# An antibody Fv against a GreA/GreB family elongation factor

The target was a GreA/GreB family elongation factor from Pseudomonadota: METVAHEIYVSGLDLARLQQLIVNARRDSDMDADYLDRLEAKLERAERVETRAVPPDIVTMNSKVELRDEEVGSVHAYTLVFPENADPANDRISVLAPLGAALLGARVHERIVWRVPTGEKQMRVEKILYQPEAAGDYHL

The starting binder was this antibody Fv: VH: QVQLQESGPGLVEPSGTLSLTCAVSGGSISRLYNYTWVRQTPGTGLEWIGEIKNLATTNYNPSLKSRVTISVDKSKNQFSLKLSSVIAADTAAYYCARARVDDQGYRYWGQGTLVTVSS VL: DIQMTQSPSSLSASVGDRVSITCRASQNIFLGVNWYQQKPGKAPKLLINALSPFRSGVPSRVSGSGSGTDFTLTISSLQSEDFATYYCQQGYKSPSTFGQGTKVEIK

In silico complex, binder last:
């Protein structure tokens, strides 16, 4: 499989906030260091772009995303959020959670994979229902 | 290491108010955590009562919603449960619990405290 | 509300046995379920976290499986410390709900 050099795009605003978030999260003994490492590595590979130049088919912070569980065929929508706005029971998934970390930067139709206690979980990004950058919400 | 401890009266008169406090030690109450009350009886098992998350948003079990208040006192590093208009069916062991707001699994629980609604 | 129904309600087993506890949800649980162990006089202890791979203090003989509406907790070789009551829990929809419990007793 050929590796794409810049497969993830992030705005300067999101990058700065995510980098600080990871620094703070490493101080919390409840956090899984492996997932923080994976998220950090993802950001290090990311191409920084102006907010207006973010492609509309990628998942960004505060994007609302429809996910398909291909094992069962069920579909559900989630919003990818910073931890202070997390509420999984009301469809808001933190970027620090394994699912959230896997979602960040994913493209429409991409299969995302993350580790759970029962093994690995897979879901497909079915569509992006809302992306702040595409909607002109540049402050989010 | 974080610890949670329930306290409050073990006996409450019918139609009165059940009032419990959960003291948090080994860590501070913060916006990153979900502070929750759960109760347990032999007949009904574990029942989620409600939560306060992000130090602001409360969610209550609809079956109890009109009678429940959960609140935080950051200065005492405590959160509390009030359940009004109690009946015999509210007799239970009451637990406080904590999870991260980005998680639904309660990693920290208090020891539990039995509250009896007098007949 | 999503109902969580565990089966069996109780079971008797010996040290070394393999035991399985099932949990059925009244509707699809998109993100999976949590599992807890509770011993008499003690608070529940988190064993399986649906949203996180955290497993500190949980032996490898304890595992979860399943998706959709059907979930299973398996203890592959029962130890003396495993005699307890087990609960599943969903946090997918508010209000969060628990199964009624499965008591694992010594034969």

All structures and binding effects described here came from computation, and none was measured. Numbering is sequential along each chain rather than by an antibody scheme. Antibody residues are labelled heavy-chain or light-chain, and all other numbered residues belong to the target.

## The site

The site had three main parts. An acidic target loop offered Asp28 and Asp30 to heavy-chain arginines and tyrosines. A patch built mostly from strands, including His76 and Tyr78, met the light-chain loops CDR-L1 and CDR-L3. A helix and loop running from Pro83 to Asn90 faced both chains.

Each step altered the best design so far, called the template, and its changes were carried forward only if the result outranked that template.

## Step 1: Heavy-chain Tyr33→Arg and Arg100→Ala

Heavy-chain Tyr33, in CDR-H1, hydrogen-bonded to target Asp28. Heavy-chain Arg100, in CDR-H3, formed a salt bridge with the same aspartate and lay against Met31. Changing them to arginine and alanine, respectively, was computed to be about neutral, and the template stood.

The alanine only grazed Asp30, but the new arginine paired with both Asp28 and Asp30. A positive charge supplied from one loop may have compensated for its removal from the other.

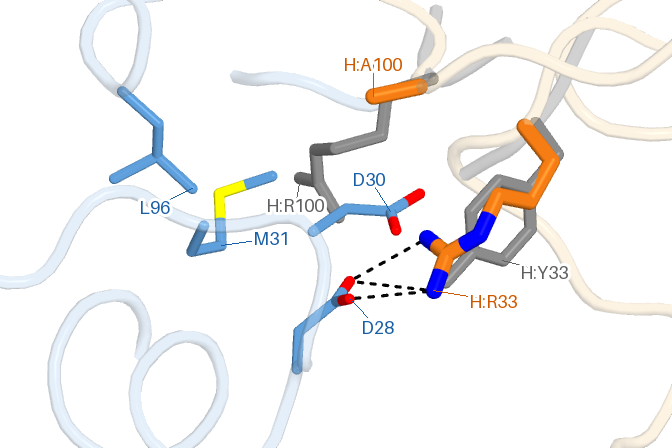
Heavy-chain Tyr33→Arg and Arg100→Ala are shown with old side chains in gray, new ones in orange, and target Asp28, Asp30, Met31 and Leu96 in blue. The close-ups each come from a single predicted structure, whose polar contacts are dashed; the discussion ignores those that don't recur across predictions.

## Step 2: Light-chain Phe30→Asn

Light-chain Phe30, in CDR-L1, nestled among target Leu67, Asp69, Ser74, Val75, His76, Tyr78 and Met123. Asparagine in its place was inferior by the score and was dropped.

The small amide made only glancing contact with His76, Tyr78 and Asp91. It probably could not replace the broad nonpolar surface of the ring.

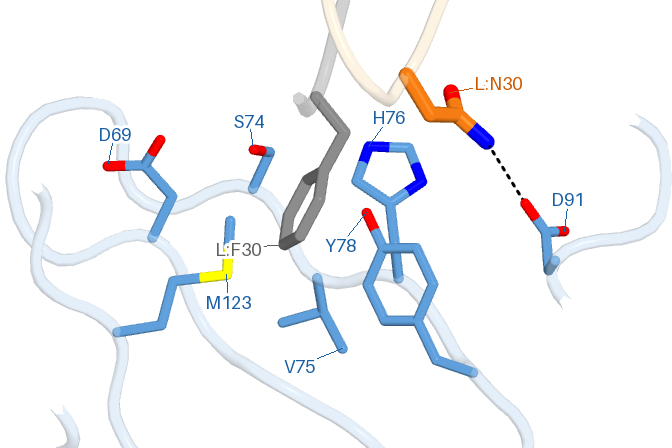
Light-chain Phe30→Asn is shown with target residues including His76, Tyr78, Asp91 and Met123.

## Step 3: Light-chain Tyr92→Leu

In CDR-L3, light-chain Tyr92 rested against target His76 and hydrogen-bonded to it. The change to leucine was computed to be unfavorable, so tyrosine stayed.

Leucine lay against Pro88 instead, and heavy-chain contacts with Glu84, Ala86 and Asp87 disappeared. A purely aliphatic side chain may have suited this partly polar spot poorly.

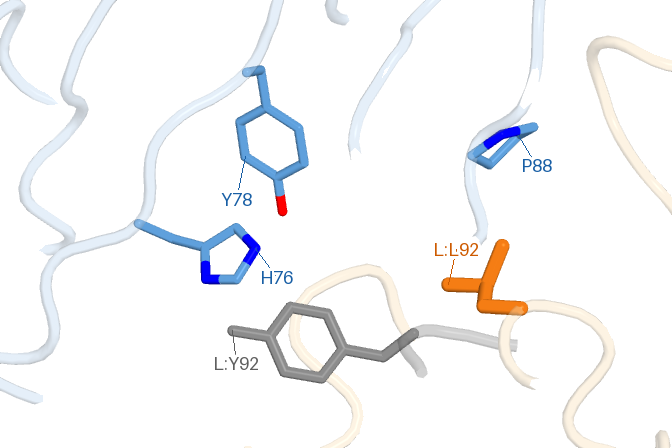
Light-chain Tyr92→Leu appears beside target His76, Tyr78 and Pro88.

## Step 4: Heavy-chain Gln104→Val and light-chain Leu51→Ile

Heavy-chain Gln104 in CDR-H3 and light-chain Leu51 in CDR-L2 both touched target Pro88. With valine and isoleucine in their places, the design was roughly level by the score, and neither change was kept.

Valine still reached Pro88, whereas isoleucine merely brushed Pro98. Light-chain Arg55 gained hydrogen bonds to the backbone of Ser29 and Met31, while heavy-chain Arg107 lost its salt bridge to Asp30. Gains and losses plausibly cancelled.

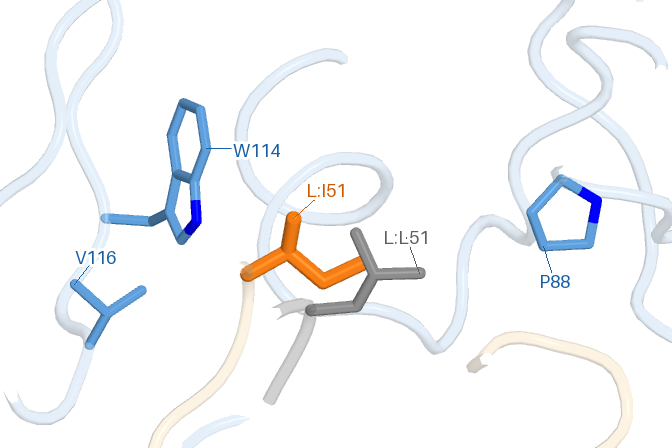
Light-chain Leu51→Ile is drawn with target Pro88, Trp114 and Val116.

## Step 5: Heavy-chain Asn54→Pro and light-chain Phe54→Trp

Heavy-chain Asn54, in CDR-H2, hydrogen-bonded to the backbone of target Glu84, while light-chain Phe54, in CDR-L2, had no lasting target contact. Replacing them with proline and tryptophan was computed to be favorable, and both entered the template.

Proline made no persistent contact, and tryptophan only skimmed Pro117. Elsewhere, heavy-chain Lys53 gained a hydrogen bond to the Ala86 backbone, and light-chain Pro53 left Tyr35. These contacts did not clearly explain the gain. Proline may have stiffened its loop, but neither change could be credited alone.

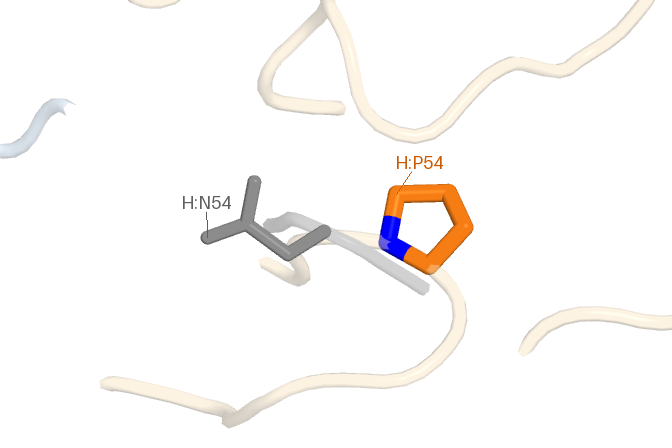
Heavy-chain Asn54→Pro is shown with the old binder laid onto the new pose and no target residue near enough to draw.

## Step 6: Light-chain Ser94→Tyr

Light-chain Ser94, in CDR-L3, scarcely reached target Ala89. Tyrosine here was superior by the score and was carried forward.

It hydrogen-bonded to Asp87 and spread across Asp87, Ala89 and Asn90, although heavy-chain Lys53 lost its bond to Ala86. The larger side chain probably covered loop surface that serine had left open.

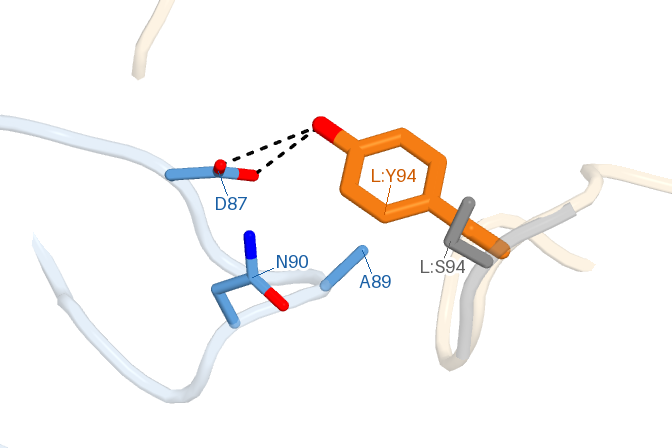
Light-chain Ser94→Tyr is shown with target Asp87, Ala89 and Asn90.

## Step 7: Light-chain Tyr92→Val

Light-chain Tyr92, still hydrogen-bonded to target His76 and resting on it, was changed to valine. The variant was inferior by the score and was set aside.

Valine lightly touched Pro88 and Ala89, and light-chain Phe30 lost contact with Leu67. As with leucine, an aliphatic group seemed a poor match, perhaps in part because it unsettled nearby packing.

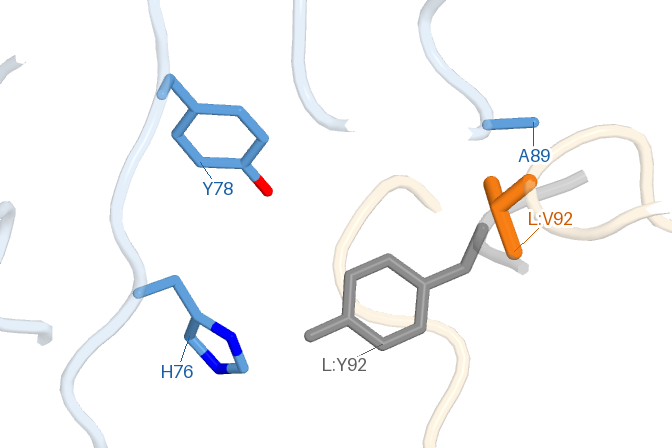
Light-chain Tyr92→Val appears with target His76, Tyr78 and Ala89.

## Step 8: Light-chain Phe30→Asp

Aspartate replaced light-chain Phe30, whose ring covered the target patch around Val75, His76 and Tyr78. This was computed to be strongly unfavorable, and the template kept phenylalanine.

All the ring's packing vanished, leaving a backbone hydrogen bond to Lys121 in its place. A carboxylate is costly to bury and was probably ill suited to a largely nonpolar patch bordered by Asp69.

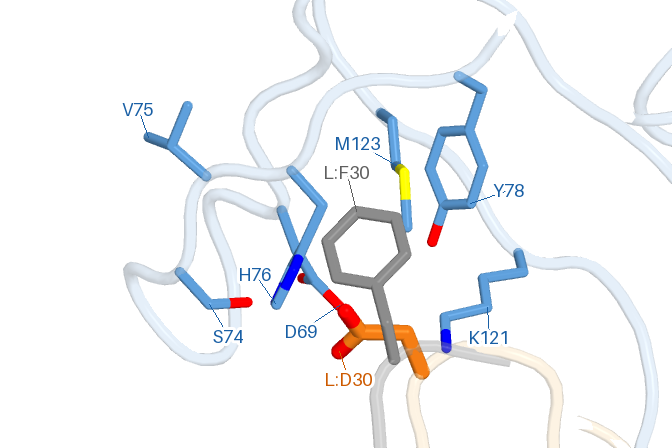
Light-chain Phe30→Asp is drawn with target residues including Asp69, His76, Tyr78 and Lys121.

## Step 9: Light-chain Tyr94→Glu

Light-chain Tyr94, which hydrogen-bonded to target Asp87 and also covered Ala89 and Asn90, became glutamate. The score was essentially unmoved, and tyrosine remained.

Glutamate still lay against Ala89 but brought a negative charge near Asp87. A similar pairing between heavy-chain Glu51 and Asp87 disappeared, possibly offsetting that cost. Reaching Ala89, as both larger residues did, may have mattered more than the hydrogen bond.

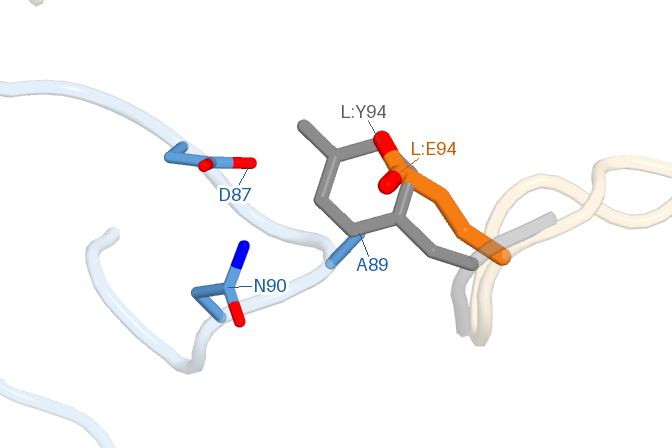
Light-chain Tyr94→Glu is shown beside target Asp87, Ala89 and Asn90.

## Step 10: Light-chain Phe30→Tyr

This change added a hydroxyl to light-chain Phe30, seated among target Leu67, Val75, His76, Tyr78 and Met123. The result was far inferior by the score and was discarded.

Tyrosine retained packing only with His76. The patch apparently had no room or suitable partner for the hydroxyl, so even a conservative substitution could unseat the ring.

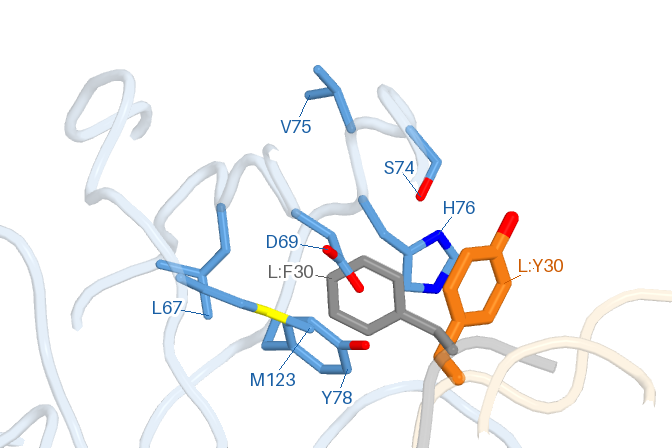
Light-chain Phe30→Tyr appears among target residues including Leu67, His76, Tyr78 and Met123.

## Step 11: Heavy-chain Asp102→Phe and Asp103→Tyr

In CDR-H3, heavy-chain Asp102 lay against target Ser94 and Ala97, while heavy-chain Asp103 had no stable target partner. Converting them to phenylalanine and tyrosine was computed to be unfavorable, and both aspartates stayed.

Phenylalanine kept the old contacts and added Met31, Pro83 and Leu96. Tyrosine brushed the acidic loop and the stretch from Leu96 to Pro98. However, heavy-chain Arg107 lost its hydrogen bond to the Asp30 backbone, and heavy-chain Val101 left Pro83. The added bulk or lost charge may have disturbed CDR-H3, though the two changes could not be separated.

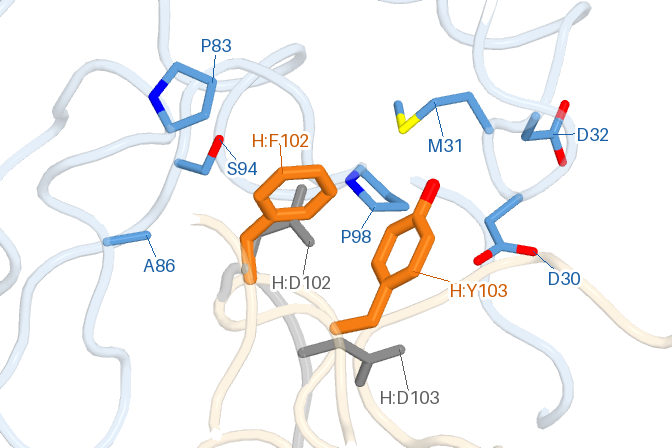
Heavy-chain Asp102→Phe and Asp103→Tyr are shown with target residues including Asp30, Met31, Pro83 and Ser94.

## Step 12: Light-chain Leu51→Val and Tyr92→Thr

Light-chain Leu51 touched target Pro88, and light-chain Tyr92 engaged His76. Shortening them to valine and threonine was computed to be strongly unfavorable, leaving the template as it was.

Valine had only faint contact with Pro98 and the stretch from Arg115 to Pro117, as did threonine with Pro88 and Ala89. Light-chain Phe30 also lost Leu67, Ser74 and Val75. Loosening that ring probably contributed, but neither change could be singled out.

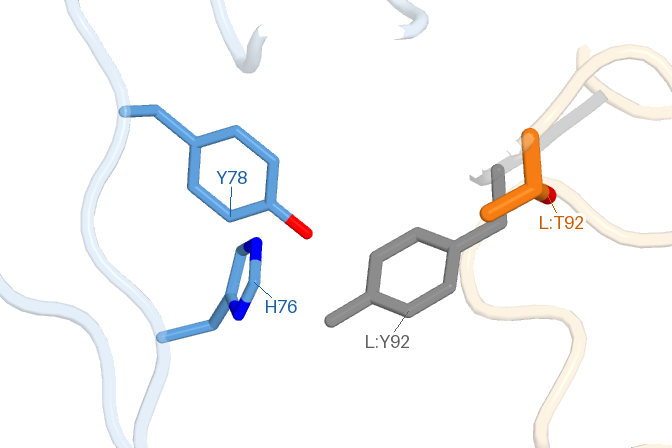
Light-chain Tyr92→Thr is drawn with target His76 and Tyr78.

## Step 13: Light-chain Tyr92→Asn

Asparagine replaced light-chain Tyr92, the packing and hydrogen-bonding partner of target His76. This design was superior by the score and became the template.

Asparagine only grazed Tyr78, Pro88 and Ala89, so the contacts did not explain the gain. The His76 bond was evidently dispensable, and its loss alone could not account for the leucine and valine results. A small amide may have better suited the loop's shape or exposure to water.

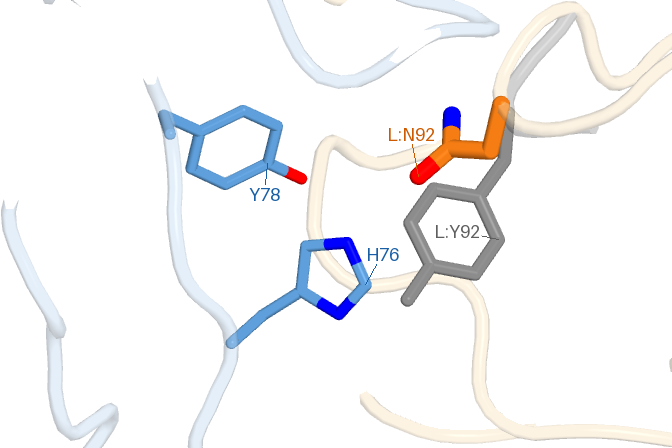
Light-chain Tyr92→Asn is shown beside target His76 and Tyr78.

## Step 14: Light-chain Ser52→Tyr

Light-chain Ser52, in CDR-L2, sat against target Pro98. Enlarging it to tyrosine was computed to be strongly unfavorable, and serine was retained.

Tyrosine lay across Leu96, Ala97 and Pro98 and hydrogen-bonded to the Ala97 backbone. Meanwhile, light-chain Leu51 left Pro88 and heavy-chain Val101 left Ala86. The ring may have won its contacts at the expense of the surrounding fit.

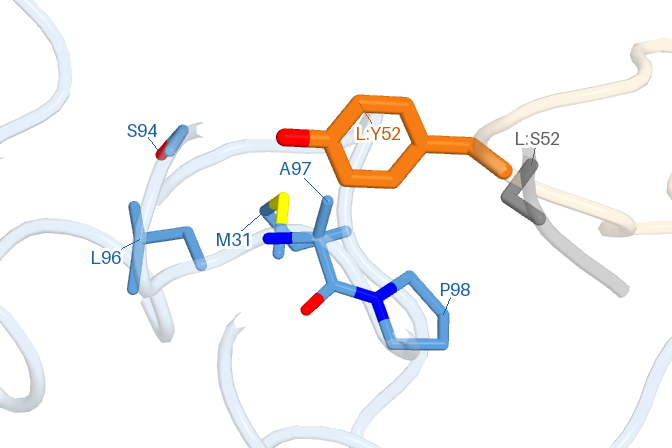
Light-chain Ser52→Tyr appears with target Met31, Ser94, Leu96, Ala97 and Pro98.

## Step 15: Heavy-chain Ser30→Thr and light-chain Ser52→Tyr

Heavy-chain Ser30, a CDR-H1 residue without lasting target contact, became threonine, while light-chain Ser52, against Pro98, became tyrosine. The pair was inferior by the score and was not adopted.

Threonine likewise found no steady partner. Tyrosine made the same contacts as before, and heavy-chain Val101 again lost Ala86, consistent with a cost for bulk here. The contacts did not reveal why the penalty was smaller.

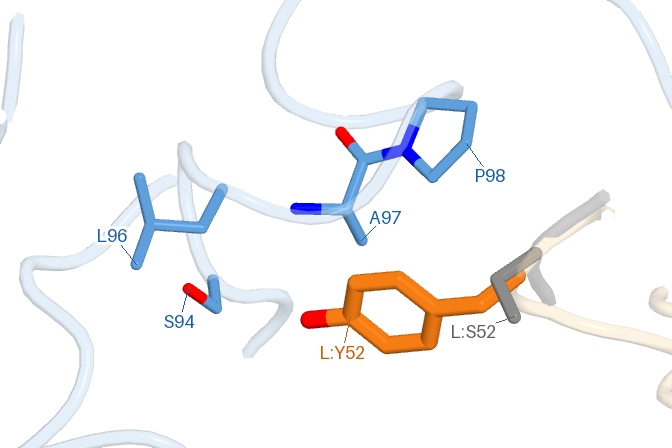
Light-chain Ser52→Tyr is drawn with target Ser94, Leu96, Ala97 and Pro98.

## The resulting design

The best design overall was the template from step 13: VH: QVQLQESGPGLVEPSGTLSLTCAVSGGSISRLYNYTWVRQTPGTGLEWIGEIKPLATTNYNPSLKSRVTISVDKSKNQFSLKLSSVIAADTAAYYCARARVDDQGYRYWGQGTLVTVSS VL: DIQMTQSPSSLSASVGDRVSITCRASQNIFLGVNWYQQKPGKAPKLLINALSPWRSGVPSRVSGSGSGTDFTLTISSLQSEDFATYYCQQGNKYPSTFGQGTKVEIK

It carried heavy-chain Asn54→Pro and light-chain Phe54→Trp, Tyr92→Asn and Ser94→Tyr. It was far superior to the starting Fv by the score, and its interface was predicted with confidence.

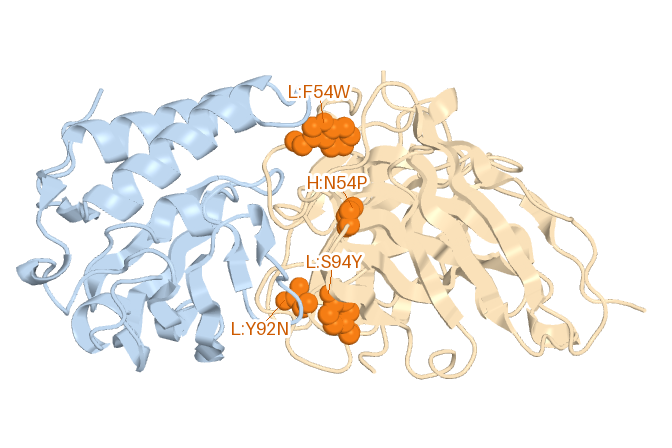
The whole final complex is shown with the target in pale blue, the binder in pale orange, and side chains that differ from the start as orange spheres.

## What the predictions favored at this target

The clearest preference was for phenylalanine at light-chain position 30, set into the patch around target Val75, His76 and Tyr78. Asparagine, aspartate and even tyrosine were disfavored there.

At the acidic loop, the modelled interface used heavy-chain Arg98, Arg100 and Arg107, supported by heavy-chain Tyr33 and Tyr108. Moving one positive charge between loops was tolerated.

In CDR-L3, the predictions favored a light-chain residue 94 long enough to reach target Ala89, with tyrosine and glutamate about equal. At light-chain position 92 they preferred asparagine to tyrosine, and tyrosine to leucine or valine. Heavy-chain Pro54 and light-chain Trp54 were supported only as a pair.

The predictions argued against tyrosine at light-chain position 52, paired aromatics at heavy-chain positions 102 and 103, and light-chain Val51 combined with light-chain Thr92. Overall, they favored preserving the seated phenyl ring and the surrounding fit over simply adding contacts.